# Fitting a nanobody to a strand and helix of a LytTR-type domain

The surface this nanobody covers is a β-strand, its flanking loops and a neighbouring helix of an HTH LytTR-type domain-containing protein from Echinicola. It offers exposed backbone, hydrophobic side chains and several charged groups.

Target sequence: MKYLFLKNETEAANIPMDTILSLEVKDYYLSCHTVCGRDFSCSRVLNEIEGELPAHFVRINRNTIVNLRKVQLVNFKERTVYMNENLAYQMAIRRMKTIRNAINEYESDRHDFGR

Starting nanobody: QVQLQESGGGLVAAGGSLRLSCAASGNISSIAYMGWYRQAPGKERELVASITFFGRTNYADSVKGRFTISRDNAKNTVYLAMASLKPEDTAVYYCAASVNYRFGSEGYFSNWYDYWGQGTQVTVSS

The two are predicted to dock like this:
């Protein structure tokens, strides 16, 4: 199982990547949102973390990376990615083609299994 | 803002073949997938086949092995090749498109379509 190690002034955690919904930068802090609702905040840079993540983690705008294994719905007209009923993000216009291609690659890998 | 135009319907004898076409225009980059629905007189409209922007297909059980959906990205056109036609395939066939892509479905997508064509009649005579 792959883990993302994060730490701040009070805590350190090895976060299982399969539990991560999204990574979001807000007010100079990175927040790691997980399926259990627990967030982990630290001062790391999103560009650095992007390089540590598997390909199914996709940068959708300047401040946000989403885990495609956890996305429920993408609305291409309104450019919105829904992780769940309480968590959604806007895709940047300039990234729309890249995001469509990433979805295609993800779905192809997932469906290329044997029977 | 997306317009869909069907063509290719008509009268055909049982066992025959037809190919339907649906040309999309307008804001086509917003389309997540397209599909064909049909409605026979006195019946509810039902999904026949769908295809995503990357080519994954889904079919109603009643048409599997007989119908094939495909797309031509250069022409923004989706086709429904219908073979081994039966009288029960008689219906108005509608092209539809959705802007929503739902993950976790095995090729079966939401019944919510945002855009619809006007329909083309397919009549299969015995």
């Amino acid at each position: 199982m792959k883990y993302l190690f994060l730490k701040n002034e009070t805590e350190a955690a090895n976060i299982p990547m399969d539990t991560i919904l999204s990574l979001e930068v807000k007010d100079y802090y990175l927040s790691c949102h997980t399926v259990c609702g627990r967030d982990f905040s630290c001062s790391r840079v999103l560009n650095e973390i992007e390089g540590e993540l598997p390909a199914h983690f996709v940068r959708i705008n300047r401040n946000t990376i989403v885990n495609l294994r956890k996305v429920q719905l993408v609305n291409f007209k309104e450019r919105t990615v829904y992780m769940n009923e309480n968590l959604a993000y806007q895709m940047a216009i300039r990234r729309m083609k890249t995001i469509r291609n990433a979805i295609n690659e993800y779905e192809s890998d997932r469906h290329d299994f044997g029977r | 803002q997306v317009q869909l135009q069907e063509s290719g319907g008509g009268l055909v004898a049982a066992g025959g073949s037809l190919r339907l076409s649906c040309a999309a225009s307008g804001n086509i980059s917003s389309i997540a997938y397209m599909g064909w629905y049909r409605q026979a007189p006195g019946k509810e409209r039902e999904l026949v086949a769908s295809i995503t922007f990357f080519g994954r297909t889904n079919y109603a059980d009643s048409v599997k092995g007989r119908f094939t959906i495909s797309r031509d990205n250069a022409k923004n056109t989706v086709y429904l090749a219908m073979a081994s036609l039966k009288p029960e395939d008689t219906a108005v066939y509608y092209c539809a498109a959705s802007v929503n892509y739902r993950f976790g479905s095995e090729g079966y997508f939401s019944n919510w379509y945002d855009y619809w064509g006007q329909g083309t009649q397919v009549t299969v005579s015995s």

Numbering is sequential along each chain, not an antibody scheme. The binder's CDR3 loop runs beside target residues Gln72 to Phe76, CDR2 faces the target helix from Arg100 to His111, and CDR1 reaches target Phe76, Lys77 and Arg100.

All structures and binding effects here are computed, not measured. Each trial makes replacements in the baseline, the best binder so far.

## Trial 1

Tyrosine 101 goes to arginine and phenylalanine 103 to glutamine. The tyrosine touches target Ile103 and hydrogen-bonds to Glu107; the phenylalanine nestles among target Val71, Gln72, Val74, Ile103 and Tyr106. Predicted binding is greatly reduced. No reliable pose emerges, probably because flexible polar chains substitute poorly for rings on a hydrophobic surface.

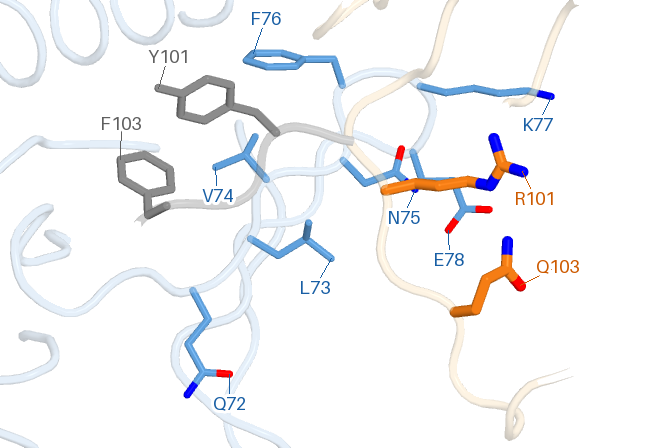
Tyrosine 101 to arginine and phenylalanine 103 to glutamine, overlaid on the baseline pose, with old side chains gray, new ones orange and target Gln72 to Glu78 blue. Here and below, any dashes link polar atoms that lie close in one sampled model; the discussion ignores those that don't recur across predictions.

## Trial 2

The replacements are serine 30 to threonine, beside target Lys77, and arginine 56 to isoleucine. The arginine salt-bridges target Glu107 and hydrogen-bonds to His111. The result is a predicted loss. Thr30 keeps its contact, but Ile56 merely rests against Glu107, and binder Phe53 disengages. The missing polar bonds and packing may both contribute.

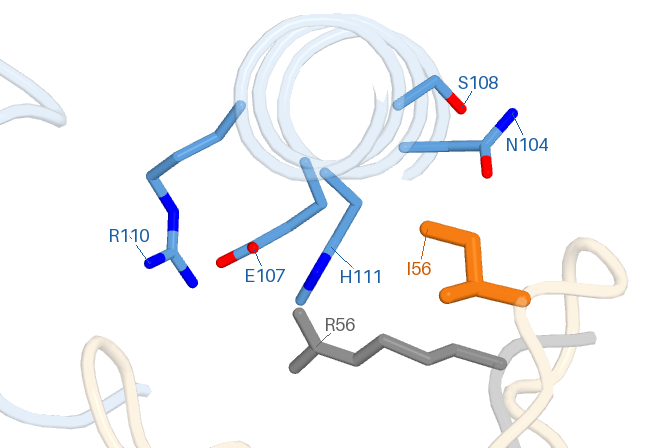
Arginine 56 to isoleucine, near target Glu107 and His111.

## Trial 3

Phenylalanine 53, against target Phe76, Arg100 and Ile103, changes to methionine. Asparagine 111, without lasting contact, changes to glutamate. Predicted binding is improved, and both replacements enter the baseline.

Met53 keeps Phe76 and Arg100, while Glu111 stays unengaged. Binder Phe54 trades target Glu107 for Ile103, binder Tyr101 gains Phe76, and binder Ile31 loses its backbone bond to Arg100. Flexible methionine may let neighbouring rings settle, though neither replacement is tested alone.

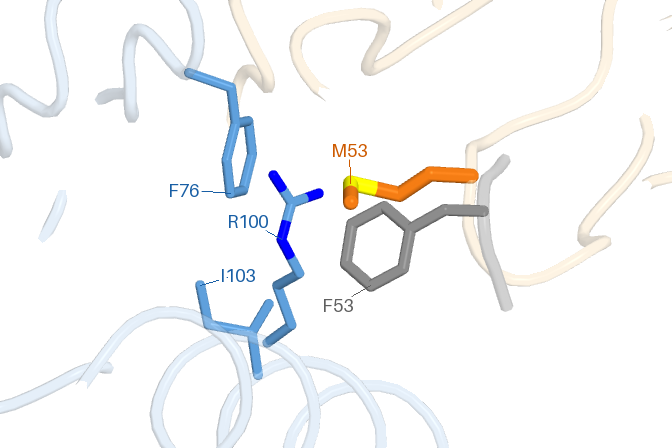
Phenylalanine 53 to methionine, with target Phe76, Arg100 and Ile103.

## Trial 4

This trial takes phenylalanine 54 to valine and tyrosine 101 to alanine. The first ring covers target Ile103 and Asn104, the second Phe76 and Glu107. A large predicted loss follows. The binder cannot be placed with confidence, plausibly because the smaller side chains leave gaps and remove the hydroxyl that can bond to Glu107.

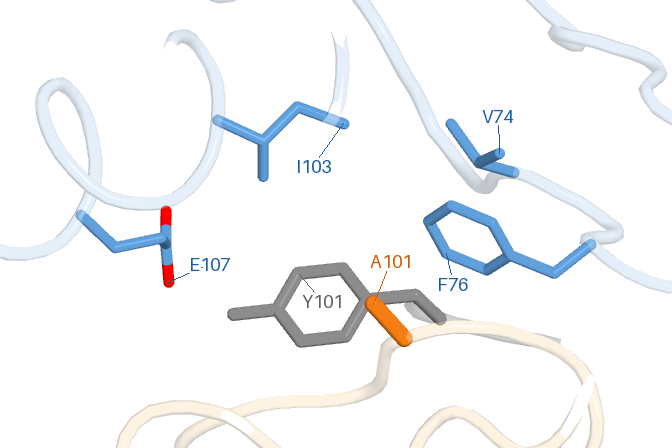
Tyrosine 101 to alanine, overlaid on the baseline pose near target Phe76 and Glu107.

## Trial 5

Asparagine 100, which touches target Leu73 and hydrogen-bonds to Asn75, goes to phenylalanine. Phenylalanine 103, in the hydrophobic patch around target Val74, goes to valine. Predicted binding is sharply reduced. Without a trustworthy pose, a lost hydrogen bond and an underfilled patch are both possible causes.

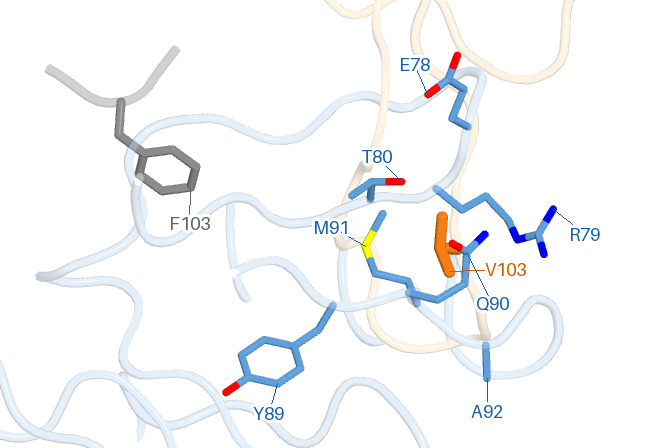
Phenylalanine 103 to valine, overlaid on the baseline pose, with target Glu78 to Thr80 and Tyr89 to Ala92.

## Trial 6

Valine 99 to threonine accompanies asparagine 100 to phenylalanine. The valine pairs its backbone with target Phe76 and touches Lys77; the asparagine meets Leu73 and Asn75. The predicted loss is large. Both positions keep their neighbours, but the hydrogen bond to Asn75 disappears. That may be the cost, although threonine's added polarity could also matter.

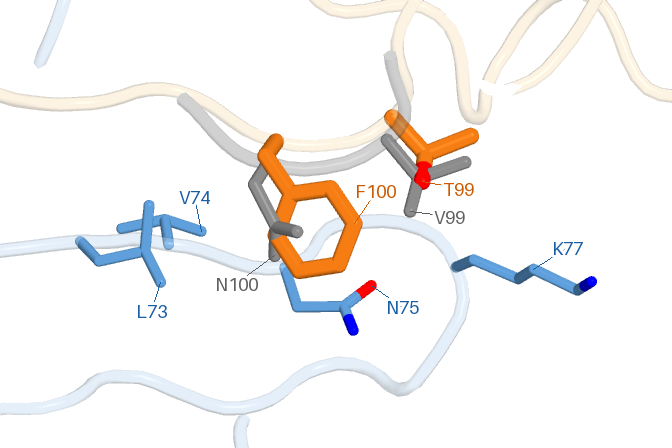
Valine 99 to threonine and asparagine 100 to phenylalanine, beside target Leu73, Asn75 and Lys77.

## Trial 7

Methionine 53, on target Phe76 and Arg100, changes to proline, and tyrosine 101, on Phe76 and Glu107, to isoleucine. Predicted binding is heavily reduced, and no dependable arrangement is found. Proline may distort CDR2, while isoleucine's side chain cannot hydrogen-bond to Glu107.

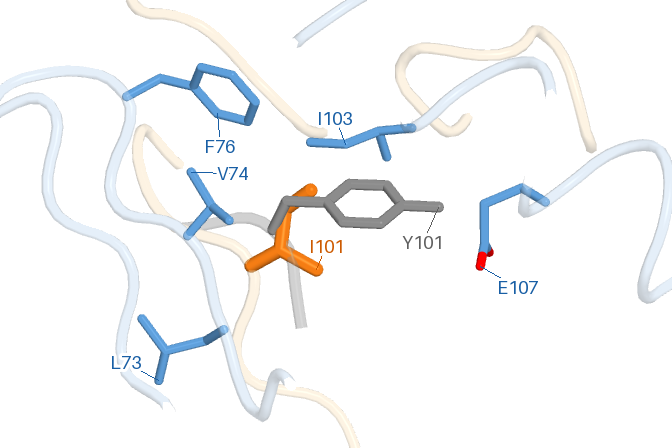
Tyrosine 101 to isoleucine, overlaid on the baseline pose near target Val74, Phe76 and Glu107.

## Trial 8

Asparagine 100 goes to tyrosine and arginine 102 to leucine. Both original residues touch target Leu73, and the asparagine bonds to Asn75. This brings a large predicted loss. Packing persists, but the hydrogen bond again vanishes. Together with trial 6, this suggests that a small amide suits position 100 better than a ring, though each trial includes another replacement.

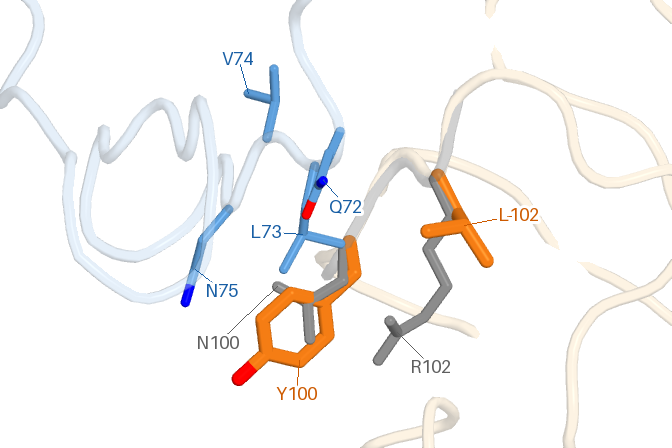
Asparagine 100 to tyrosine and arginine 102 to leucine, along target Gln72 to Asn75.

## Trial 9

Arginine 56, which in this baseline simply leans on target His111, changes to valine. Phenylalanine 103, between the target's strand and helix, changes to asparagine. Predicted binding is greatly reduced. The pose is uncertain, but a short polar group at position 103 seems ill suited to covering hydrophobic side chains.

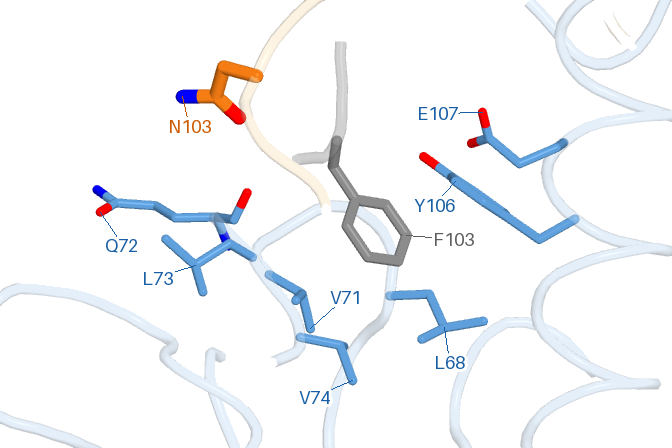
Phenylalanine 103 to asparagine, overlaid on the baseline pose near target Val71, Val74 and Tyr106.

## Trial 10

Next come tyrosine 101 to tryptophan, at target Phe76 and Glu107, and phenylalanine 103 to leucine, at the Val74 patch. The outcome is a large predicted loss, with no convincing pose. Staying aromatic at one site and hydrophobic at the other is apparently insufficient, so shape probably matters too.

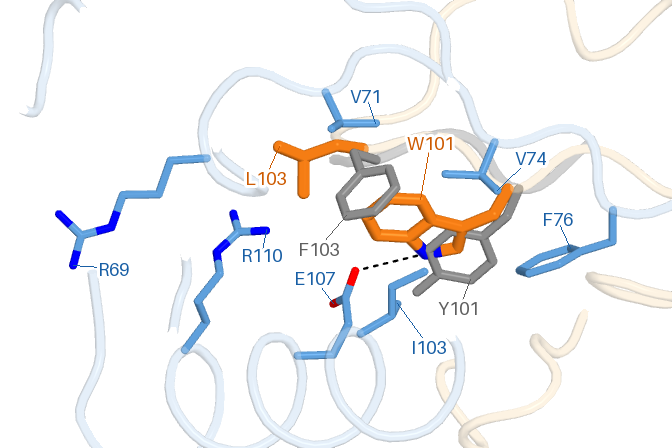
Tyrosine 101 to tryptophan and phenylalanine 103 to leucine, with target Val74, Phe76 and Glu107.

## Trial 11

Serine 30, now touching target Phe76 and Lys77, goes to valine, and phenylalanine 103, on the Val74 patch, again goes to leucine. Predicted binding is reduced.

Leu103 reaches target Leu68, Val71 and Tyr106, but gives up Val74, Ile103 and the backbone bond to Gln72. Val30 retains only Phe76, and binder Ser29 and Ala32 lose their contacts. Leucine seems to fill the patch incompletely. The milder loss than in trial 10 suggests that tryptophan added harm there.

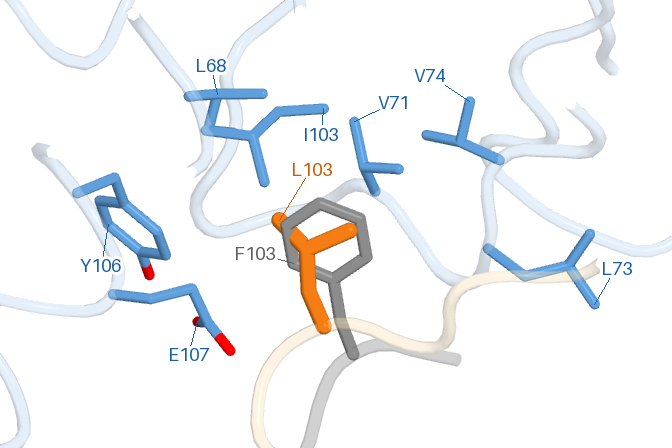
Phenylalanine 103 to leucine, among target Leu68, Val71 and Tyr106.

## Trial 12

Arginine 56, against target His111, changes to methionine, and arginine 102, against target Leu73, to valine. Predicted binding is strongly reduced. Met56 still meets His111, while Val102 only grazes Gln72 and Leu73. Valine may lack the reach, but these modest contact changes do not explain so large a loss.

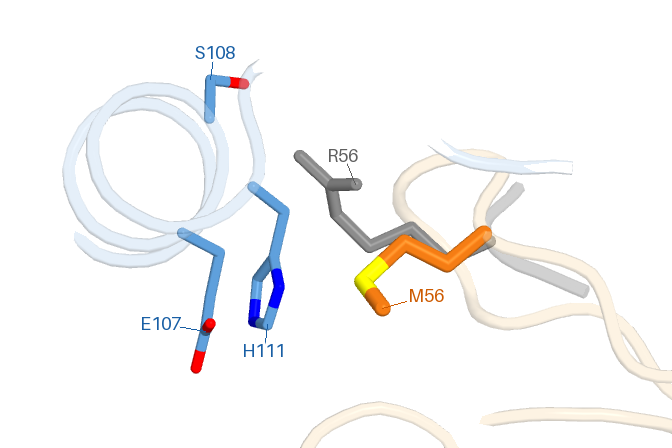
Arginine 56 to methionine, near target Glu107, Ser108 and His111.

## Trial 13

Phenylalanine 54, covering target Ile103 and Asn104, goes to serine, and arginine 56, on His111, to tyrosine. A predicted loss results. Binder Ser54 and Thr52 gain hydrogen bonds to target Glu107, and Tyr56 to target Ser108. However, position 54 leaves Ile103 and binder Tyr101 leaves Phe76. New polar bonds must compete with water and may not repay the lost hydrophobic packing.

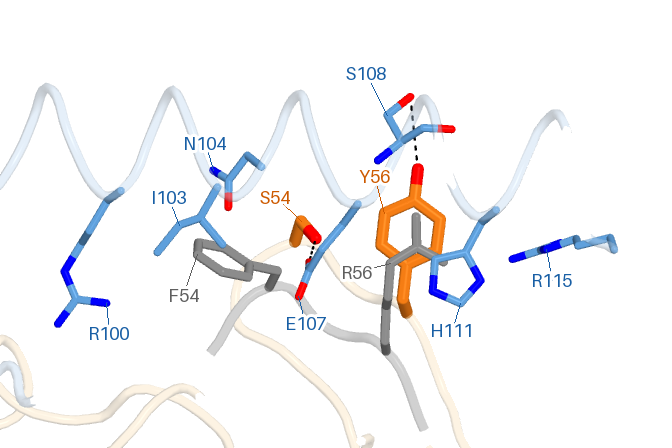
Phenylalanine 54 to serine and arginine 56 to tyrosine, with target Asn104, Glu107, Ser108 and His111.

## Trial 14

The replacements are arginine 56 to glycine, at target His111, and phenylalanine 103 to threonine, at the Val74 patch. There is a large predicted loss, and the binder's placement is unresolved. Threonine is probably too small and polar for the patch, and glycine may loosen CDR2.

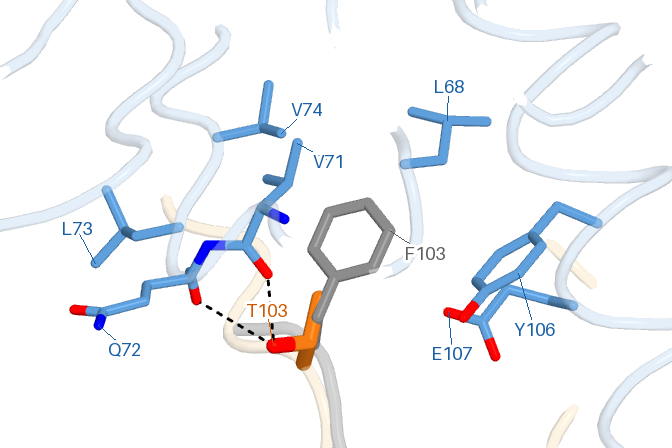
Phenylalanine 103 to threonine, with target Val71, Val74 and Tyr106.

## Trial 15

Phenylalanine 54, on target Ile103 and Asn104, changes to isoleucine, and tyrosine 101, on Phe76 and Glu107, to glutamine. Predicted binding is severely reduced. No credible complex emerges. Glutamine can donate hydrogen bonds but presumably cannot supply tyrosine's broad packing face; isoleucine's share is unknown.

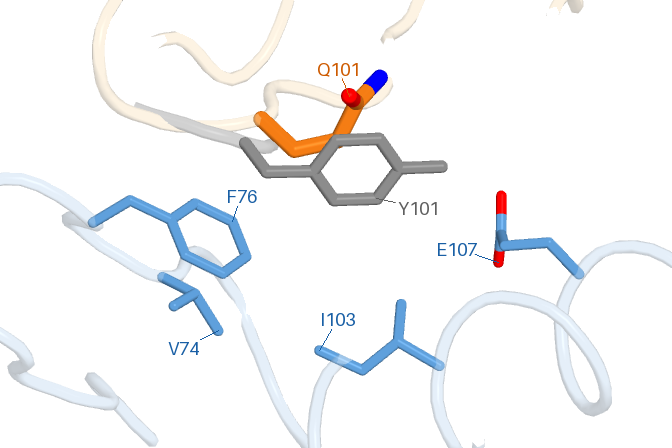
Tyrosine 101 to glutamine, overlaid on the baseline pose near target Phe76, Ile103 and Glu107.

## Trial 16

Phenylalanine 54 to valine is paired with tyrosine 115 to phenylalanine. The former sits on target Ile103 and Asn104; the latter just brushes Lys77. Predicted binding is reduced. Val54 exchanges Ile103 for Glu107, and Phe115 has no persistent contact. Binder Met53 picks up Ile103, apparently without compensating. Since trial 4 shares this valine, its larger loss probably reflects the alanine at position 101.

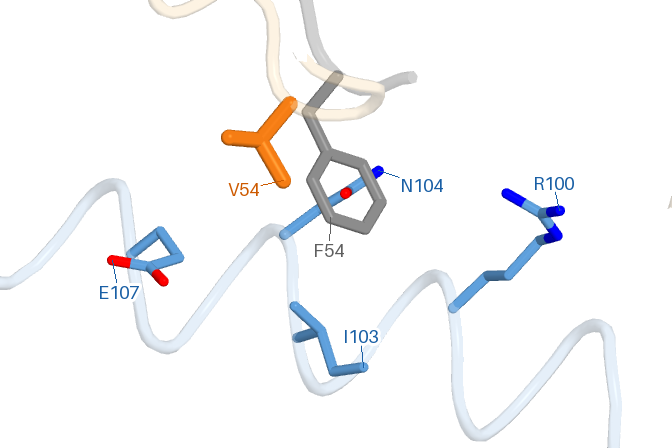
Phenylalanine 54 to valine, beside target Ile103, Asn104 and Glu107.

## Trial 17

Serine 30, next to target Phe76 and Lys77, goes to aspartate. Glycine 107, which has no stable contact, goes to proline. The result is a predicted gain, and both join the baseline. Asp30 touches only Lys77, and Pro107 remains off the interface. Aspartate may complement the lysine's charge, although no salt bridge is modelled, and proline may stiffen CDR3. Their contributions cannot be separated.

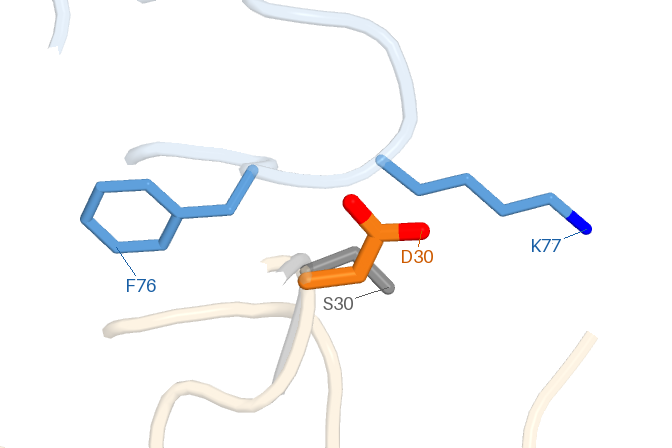
Serine 30 to aspartate, with target Phe76 and Lys77.

## Trial 18

Aspartate 30, against target Lys77, changes to tyrosine, and phenylalanine 103, on the Val74 patch, to valine. The predicted loss is large. Tyr30 adds contact with target Phe76. Val103 keeps Val71, Tyr106 and the Gln72 backbone bond, but misses target Val74 and Ile103, as leucine did. Incomplete filling is a likely cause, perhaps compounded by removing the charge near Lys77.

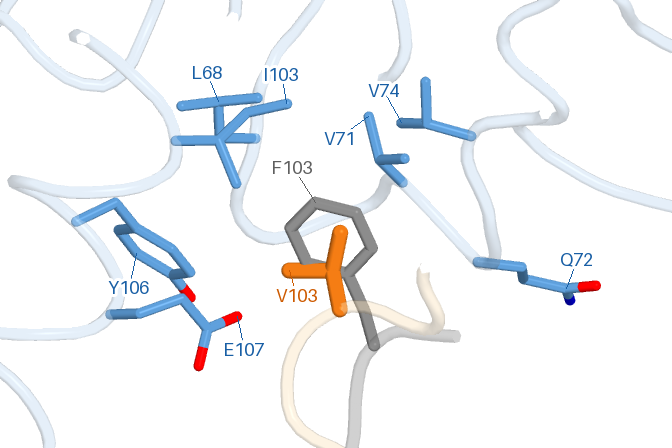
Phenylalanine 103 to valine, among target Val71, Val74, Ile103 and Tyr106.

## The final design

The best design comes from trial 17, with predicted binding greatly improved over the start. It carries serine 30 to aspartate, phenylalanine 53 to methionine, glycine 107 to proline and asparagine 111 to glutamate.

Final sequence: QVQLQESGGGLVAAGGSLRLSCAASGNISDIAYMGWYRQAPGKERELVASITMFGRTNYADSVKGRFTISRDNAKNTVYLAMASLKPEDTAVYYCAASVNYRFGSEPYFSEWYDYWGQGTQVTVSS

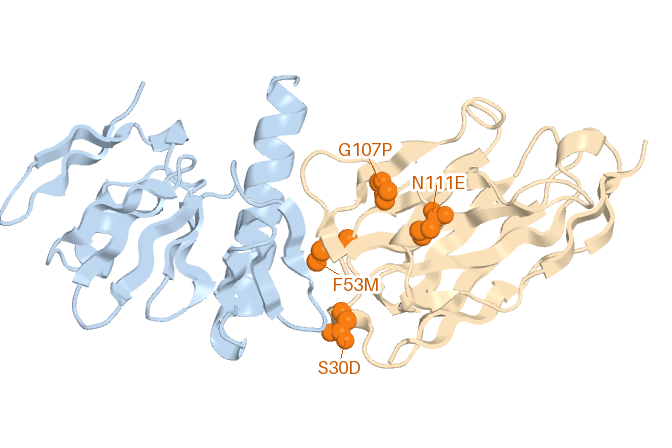
The final complex, with the target pale blue, the binder pale orange and side chains differing from the start as orange spheres.

## What this target wants

The predictions favor a CDR3 whose backbone at positions 99, 101 and 103 pairs with target Phe76, Val74 and Gln72. Along it, they favor valine at 99, a small amide at 100 for target Asn75, tyrosine at 101 for Phe76 and Glu107, a long arginine at 102 over Leu73, and phenylalanine at 103 spanning strand and helix.

Around this core, the preferred binder has flexible methionine at 53, an aromatic ring at 54 against target Ile103, arginine at 56 by His111, and aspartate at 30 near Lys77. Binder Pro107 and Glu111 accompany predicted gains without steady contact. Because replacements always come in pairs, each preference is an inference.

The predictions argue against shrinking or reshaping the rings at 54, 101 and 103, putting a ring at 100, removing the arginines at 56 and 102, and trading hydrophobic packing for extra hydrogen bonds.